Q: Which residue stands out at this site?

A: An aspartate in a loop near the start of the target, a phage integrase central domain-containing protein from Cupriavidus. The binder, an antibody Fv, reaches it with its heavy chain. Nothing here is measured: structures and outcomes alike are predictions.

Q: The target sequence is: MYQKDQDRIFKMVADEYLAEKEGQWTVKSAKHNRQLLHDHLYPAIGHRIMLSLSETDYQAILDRLCDNGMYETARKLRTRIHHVVAFAVEKGYASPSDLPFSPQRPLRA

The starting design is: VH: QVQLQQWGAGLLKPSETLSLTCAVYGVSITNKLLYWIRQPPGKGLEWIGEIYNSEYTNYNPSLKSRVTISVDTSKNQFSLKLSSVTAADTAVYYCARNSVTRRGGKKVLIAIWGQGTMVTVSS VL: DIQMTQSPSSLSASVGDRVTITCRASQSVYKNLNWYQQKPGKAPKLLIYAASKLGSGVPSRFSGSGSGTDFTLTISSLQPEDFATYYCQQDFTQVHTFGQGTKLEIK

Here is the predicted structure of the unmutated complex.
Amino acid sequence: MYQKDQDRIFKMVADEYLAEKEGQWTVKSAKHNRQLLHDHLYPAIGHRIMLSLSETDYQAILDRLCDNGMYETARKLRTRIHHVVAFAVEKGYASPSDLPFSPQRPLRA
Amino acid sequence: QVQLQQWGAGLLKPSETLSLTCAVYGVSITNKLLYWIRQPPGKGLEWIGEIYNSEYTNYNPSLKSRVTISVDTSKNQFSLKLSSVTAADTAVYYCARNSVTRRGGKKVLIAIWGQGTMVTVSS
Amino acid sequence: DIQMTQSPSSLSASVGDRVTITCRASQSVYKNLNWYQQKPGKAPKLLIYAASKLGSGVPSRFSGSGSGTDFTLTISSLQPEDFATYYCQQDFTQVHTFGQGTKLEIK
């Protein structure tokens, strides 16, 4: 049933996510979150099939930001990436095994 | 199984517009990233550009001013136009797309290419 | 643009040999590196994507390694059907860049 949607590109899924979430954020936060994706994700991966992207692909972008001293931006972007893929799972575009950055797995404590 | 078949005029004079069409079989072209790539004789591959639906396009900056890629969903086809051609545009032109499938829980990328169209621009 | 430089430009090898082709990027592409095989008169075929993952239907004698700027395609035991030209390609940026190619001749 859901396998027909396996070739969506990252930008289109992320734009759908942003459009759905903007009503839950302040105007300032919505603009900031959209800017994060447009500035740091879309140039590198927006054109790629979302399901072809691994955690390594996402991590490469975060590493580039960290190499430039943008640690807080990298942390915020890591959270946005997880939520975009989680949105894709909710929509049937992806499965839970596709989630990057192990979202809420508790530390063994 | 899924195939791309391409066609268009193979002989052009300088200043003419190159026009190629690629038909997609076996799947709808909606929500698919579609490419054009070229290869001058005896030389390497050069990415021309891509399109996703009619809304997202991205072109090689060296060609951007002369390139248009378009989709016709009613025919399940997409096309390349390259204006103001010169001898430097002589090449084999390919349409292509990628797809992801799952095998044993692993995602595998499949690349699908058209057969190629030789376009010669006379001097 | 990120420039991709392959080495060597051509080589000859015998059936059964281990063959190594390298690709260098002008700046880091992390693991966003693909390898293609092209036989005369035919469209390229994807061999390796994401630096090391095998494409669909690709024999296990092909392998890829590397990250950052330096990448290697290896054929562990050369077969007659491996006569071809091999291209690396980065897809880290929106402007996909191919290497100039490596022609492999079998003797």

How do they meet?

A: Numbering is sequential along each chain. Binder residues are marked heavy or light, and all others are the target's. The aspartate, D7, forms a salt bridge with heavy R97 and hydrogen bonds with heavy S99 and the heavy V100 backbone. CDR-H1 and CDR-H2 lie against R8 and I9, CDR-H3 extends to L51 and D98, and CDR-L1 meets R48 and R64.

Q: If heavy Y52→F were built, would it outbind the starting design?

A: Probably not; it is predicted to fall short. This CDR-H2 ring keeps its contacts with R8, I9 and M12 and adds D7, while heavy K32 gains a salt bridge to D7. The missing hydroxyl may matter, but the contacts don't explain the loss.

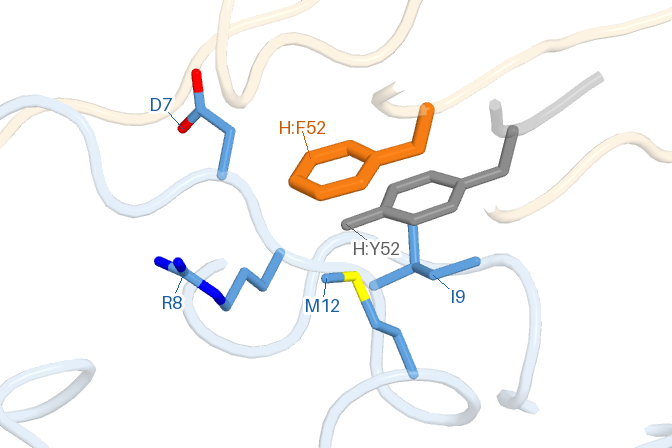
Heavy Y52→F beside D7, R8, I9 and M12, with the old side chain gray, the new one orange and target residues blue. In every panel, a dashed line is a polar contact in that particular model; the text follows the consensus of the predictions, so the two can differ.

Q: How would you describe the impact of heavy L33→F/heavy Y52→W/light Y30→S?

A: Strongly negative, most likely. The original residues rest against I9, the R8 to M12 stretch and R64, respectively, but this design has no reliable modelled placement. Larger rings may crowd I9, though no single replacement can be blamed.

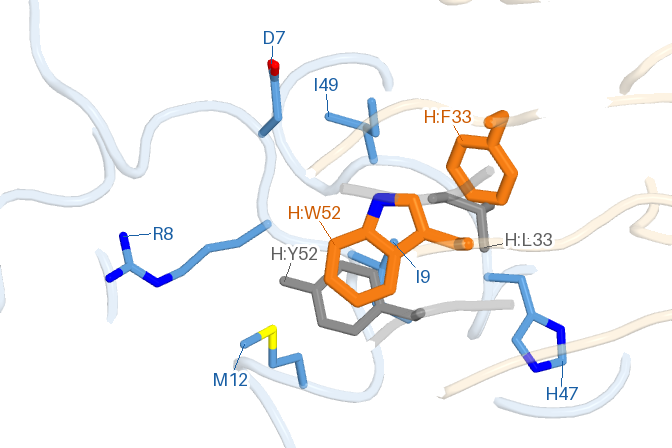
Heavy Y52→W and heavy L33→F near D7, R8, I9, M12, H47 and I49.

Q: Does heavy N31→R/heavy Y56→L/light T93→V improve or worsen binding?

A: It is predicted to worsen it greatly. Originally, heavy N31 in CDR-H1 lies against R8, heavy Y56 in CDR-H2 covers I9 and K11, and light T93 in CDR-L3 grazes H47. The new complex is too uncertain to read. Arginine beside R8 could be repelled, but that is only an inference.

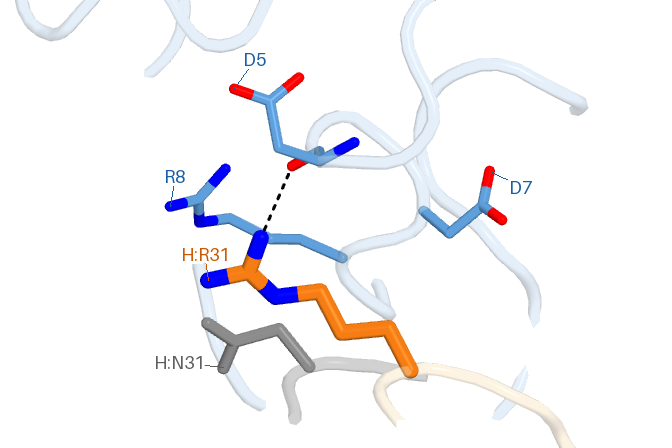
Heavy N31→R near D5, D7 and R8.

Q: Would heavy L33→V/heavy Y52→R/light K53→G bind more or less avidly?

A: Far less avidly, by prediction, with no dependable docking. Both heavy replacements alter the nonpolar cover over I9, and glycine removes a CDR-L2 side chain that brushes S54. Their effects can't be separated, so the starting design stays.

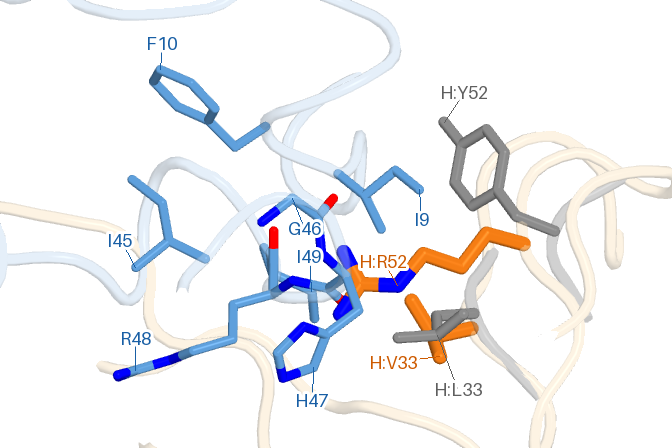
Heavy Y52→R and heavy L33→V laid onto the earlier design's pose, near I9, F10, H47 and I49.

Q: Could heavy K107→N/light Y30→I/light Q94→H weaken the interaction?

A: Unlikely; it should strengthen it greatly, making this the best design so far. In CDR-H3, heavy N107 keeps the lysine's packing and hydrogen bond to the L51 backbone, and trades its D98 salt bridge for a hydrogen bond. Light I30 in CDR-L1 touches A60 as well as R64, while light position 94 in CDR-L3 has no lasting contact either way. Heavy R102 also gains a hydrogen bond to S97, and light N32 one to the A44 backbone. The credit belongs to the set.

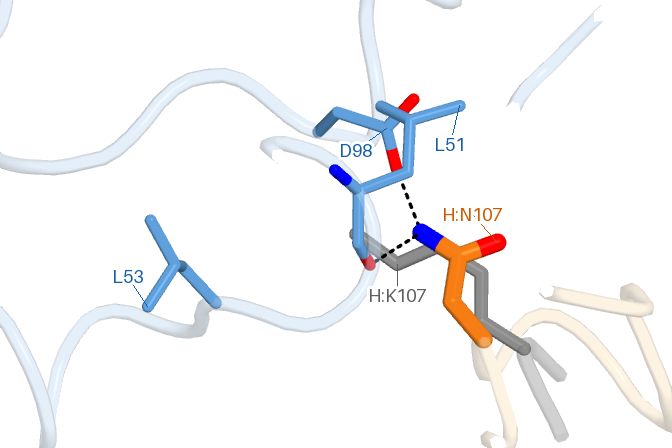
Heavy K107→N beside L51, L53 and D98.

Q: Is heavy N31→K/light I30→P/light K53→Y expected to increase affinity?

A: No; a large decrease is expected. Heavy K31 puts a positive charge beside R8, and proline loses A60 and hardly reaches R64. Light K53, though close to the like-charged R48, now bonds to the S52 backbone, S54 and D57; tyrosine only skims S54. Any of these could contribute.

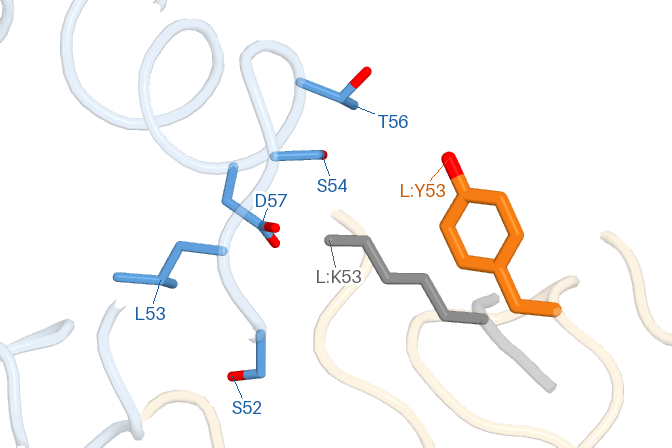
Light K53→Y beside S52, L53, S54, T56 and D57.

Q: Would heavy L109→N beat the best design so far?

A: Probably not; predicted binding is weaker. This CDR-H3 leucine only grazes I49 and S52, and asparagine retains just S52. Although light H94 gains H47, packing is lost between heavy L33 and H47, heavy N107 and L51, and light I30 and R64. The leucine may support the surrounding loops.

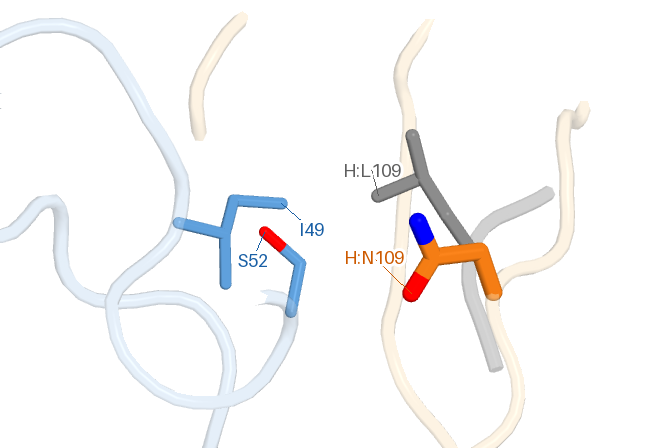
Heavy L109→N near I49 and S52.

Q: What is the impact of light D91→N on binding?

A: Positive, most likely, and it is carried forward. Both residues at this CDR-L3 position lie against H47 and hydrogen-bond to it through their backbone, so the contacts don't explain the gain. Perhaps a neutral amide is easier to shield from water than a carboxylate.

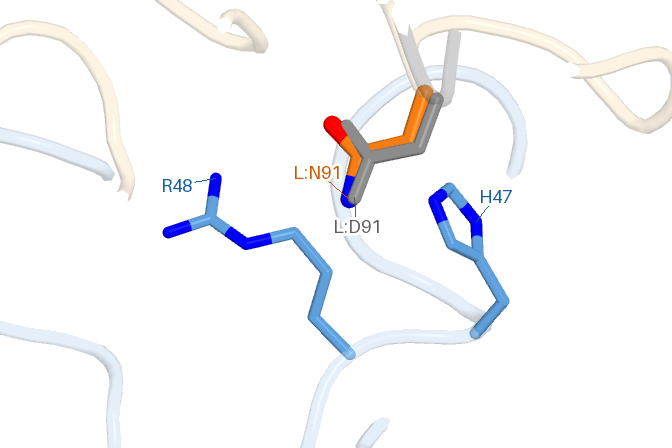
Light D91→N beside H47 and R48.

Q: Can you tell me whether light A50→D improves or worsens binding?

A: It worsens it, in the prediction. The CDR-L2 alanine sits lightly against R48 and D57. Aspartate forms a salt bridge with R48 but also approaches the negative D57. Heavy N31 gains a hydrogen bond to D5, while heavy L33 loses H47 and light I30 and light K31 lose A60. Repulsion and lost packing seem to outweigh the new bonds.

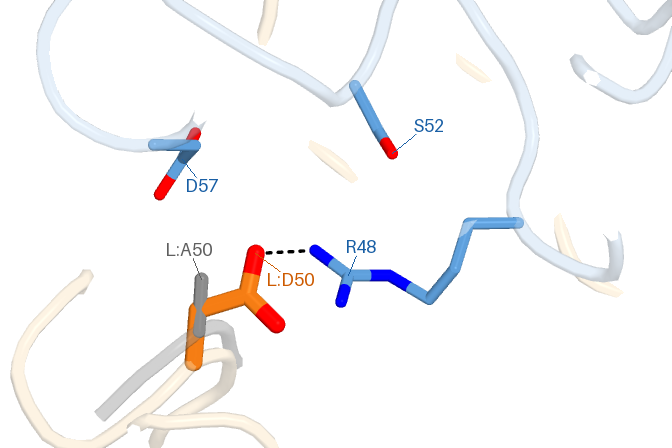
Light A50→D beside R48, S52 and D57.

Q: Does light H94→F bind less or more avidly than the best design so far?

A: About equally, as modelled, so histidine stays. Phenylalanine reaches from CDR-L3 to Y42, where histidine has no lasting partner. Heavy N31 also bonds to D5 and heavy Y56 meets I9, yet these additions bring no clear benefit.

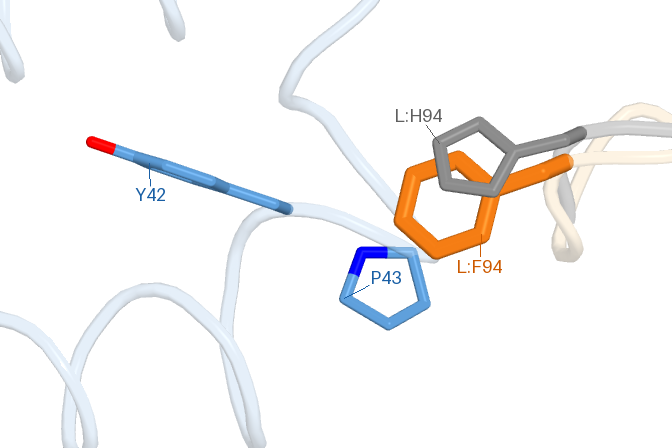
Light H94→F near Y42 and P43.

Q: Could light K31→N weaken the interaction?

A: Unlikely; it should strengthen it, and this becomes the best design so far. The CDR-L1 lysine rests on A60, whereas asparagine hydrogen-bonds to R48 and D57. An amide both accepts and donates hydrogen bonds, which plausibly suits these oppositely charged neighbors. Light K53 also no longer sits close to R48.

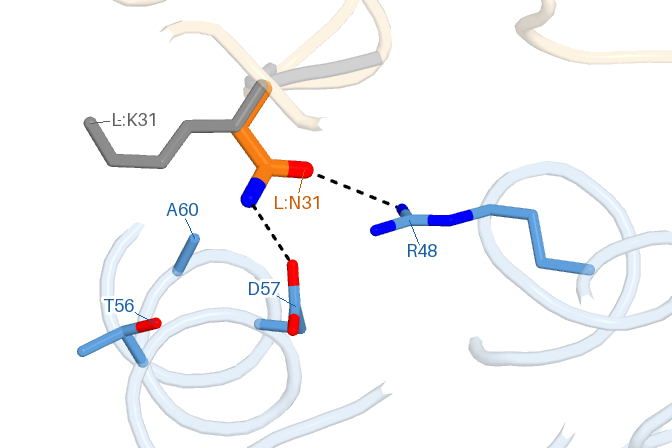
Light K31→N beside R48, T56, D57 and A60.

Q: Is heavy V100→S expected to increase affinity?

A: No; little change is expected, and valine stays. Serine gives up this CDR-H3 residue's packing against I49, L51 and S52 but keeps the backbone hydrogen bond to D7. The backbone may matter more here than the side chain.

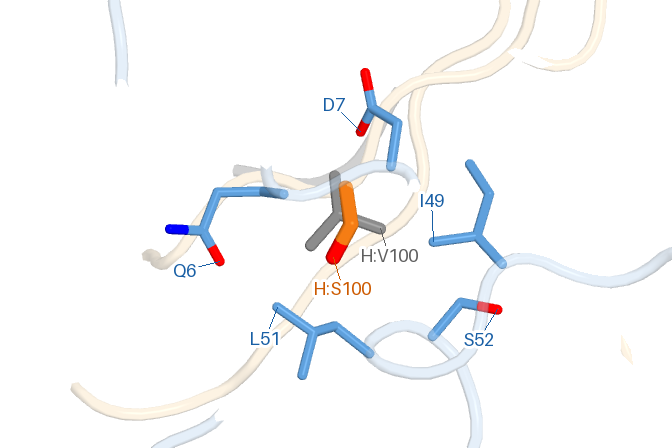
Heavy V100→S near Q6, D7, I49, L51 and S52.

Q: Assuming heavy L109→E were built, would it outbind the best design so far?

A: Probably not; it is predicted to fall far short. Like asparagine, glutamate loses I49 and just brushes S52. Heavy L33 loses H47, light N31 its bond to R48, and light N32 its packing on A44. Both polar replacements disturb other contacts, suggesting a supporting role for the hydrophobic leucine.

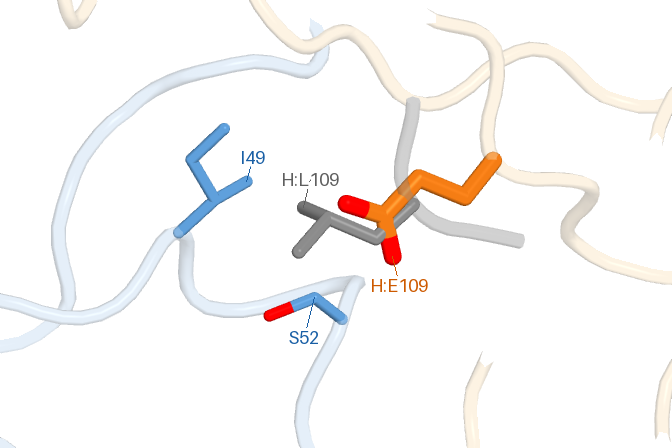
Heavy L109→E near I49 and S52.

Q: How would you describe the impact of heavy G26→R?

A: Negligible, most likely, so it isn't kept. The CDR-H1 glycine has no stable partner, and arginine merely skims Y2 and Q3, while light N91 gains a hydrogen bond to H47. The position is probably too peripheral to matter much.

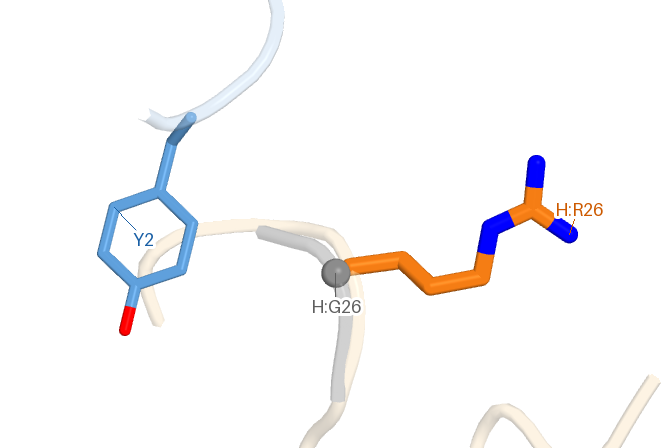
Heavy G26→R near Y2.

Q: Does heavy Y52→R by itself improve or worsen binding?

A: It is predicted to worsen it. Tyrosine now covers I9 and M12, and arginine keeps only I9. Heavy N31 picks up M12 and light T93 packs against P43, without making up the difference. A flexible, charged side chain seems a poorer match for this nonpolar patch.

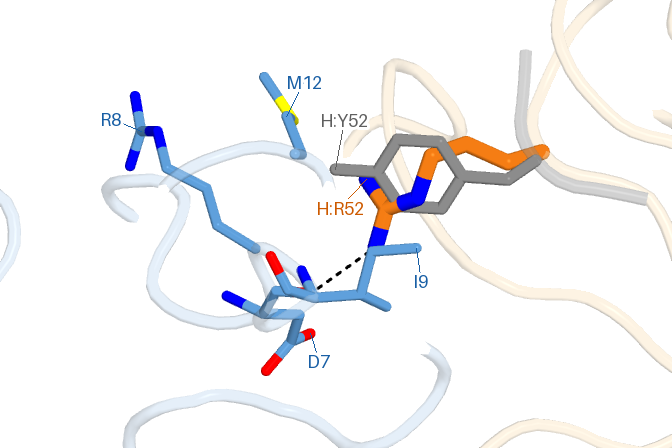
Heavy Y52→R beside D7, R8, I9 and M12.

Q: Which design is best overall?

A: The one carrying heavy K107→N/light Y30→I/light K31→N/light D91→N/light Q94→H. It has a confidently modelled interface and is predicted to bind far better than the start.

Its sequence is: VH: QVQLQQWGAGLLKPSETLSLTCAVYGVSITNKLLYWIRQPPGKGLEWIGEIYNSEYTNYNPSLKSRVTISVDTSKNQFSLKLSSVTAADTAVYYCARNSVTRRGGKNVLIAIWGQGTMVTVSS VL: DIQMTQSPSSLSASVGDRVTITCRASQSVINNLNWYQQKPGKAPKLLIYAASKLGSGVPSRFSGSGSGTDFTLTISSLQPEDFATYYCQQNFTHVHTFGQGTKLEIK

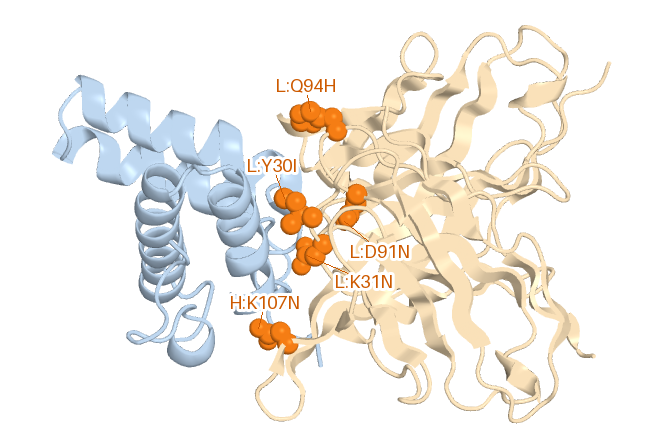
The whole final complex, with the target pale blue, the binder pale orange and side chains that differ from the start as orange spheres.

Q: What does this target want from a binder?

A: The predictions favor keeping D7 surrounded by heavy R97, heavy S99 and the backbone at heavy position 100, with heavy L33 and heavy Y52 covering I9. Tyrosine fares better there than phenylalanine or arginine. D98 pairs with the positive heavy R102 and the polar heavy N107, and light I30 offers a nonpolar surface to A60 and R64, though these positions are not tested singly.

Around H47, R48 and D57, the predictions favor neutral amides at light positions 31 and 91, alongside light N32 bonding to R48 and light K53 pairing with D57. They disfavor aspartate at light position 50, asparagine or glutamate in place of heavy L109, and possibly a positive charge facing R8. Extra reach from heavy position 26 or light position 94 offers little.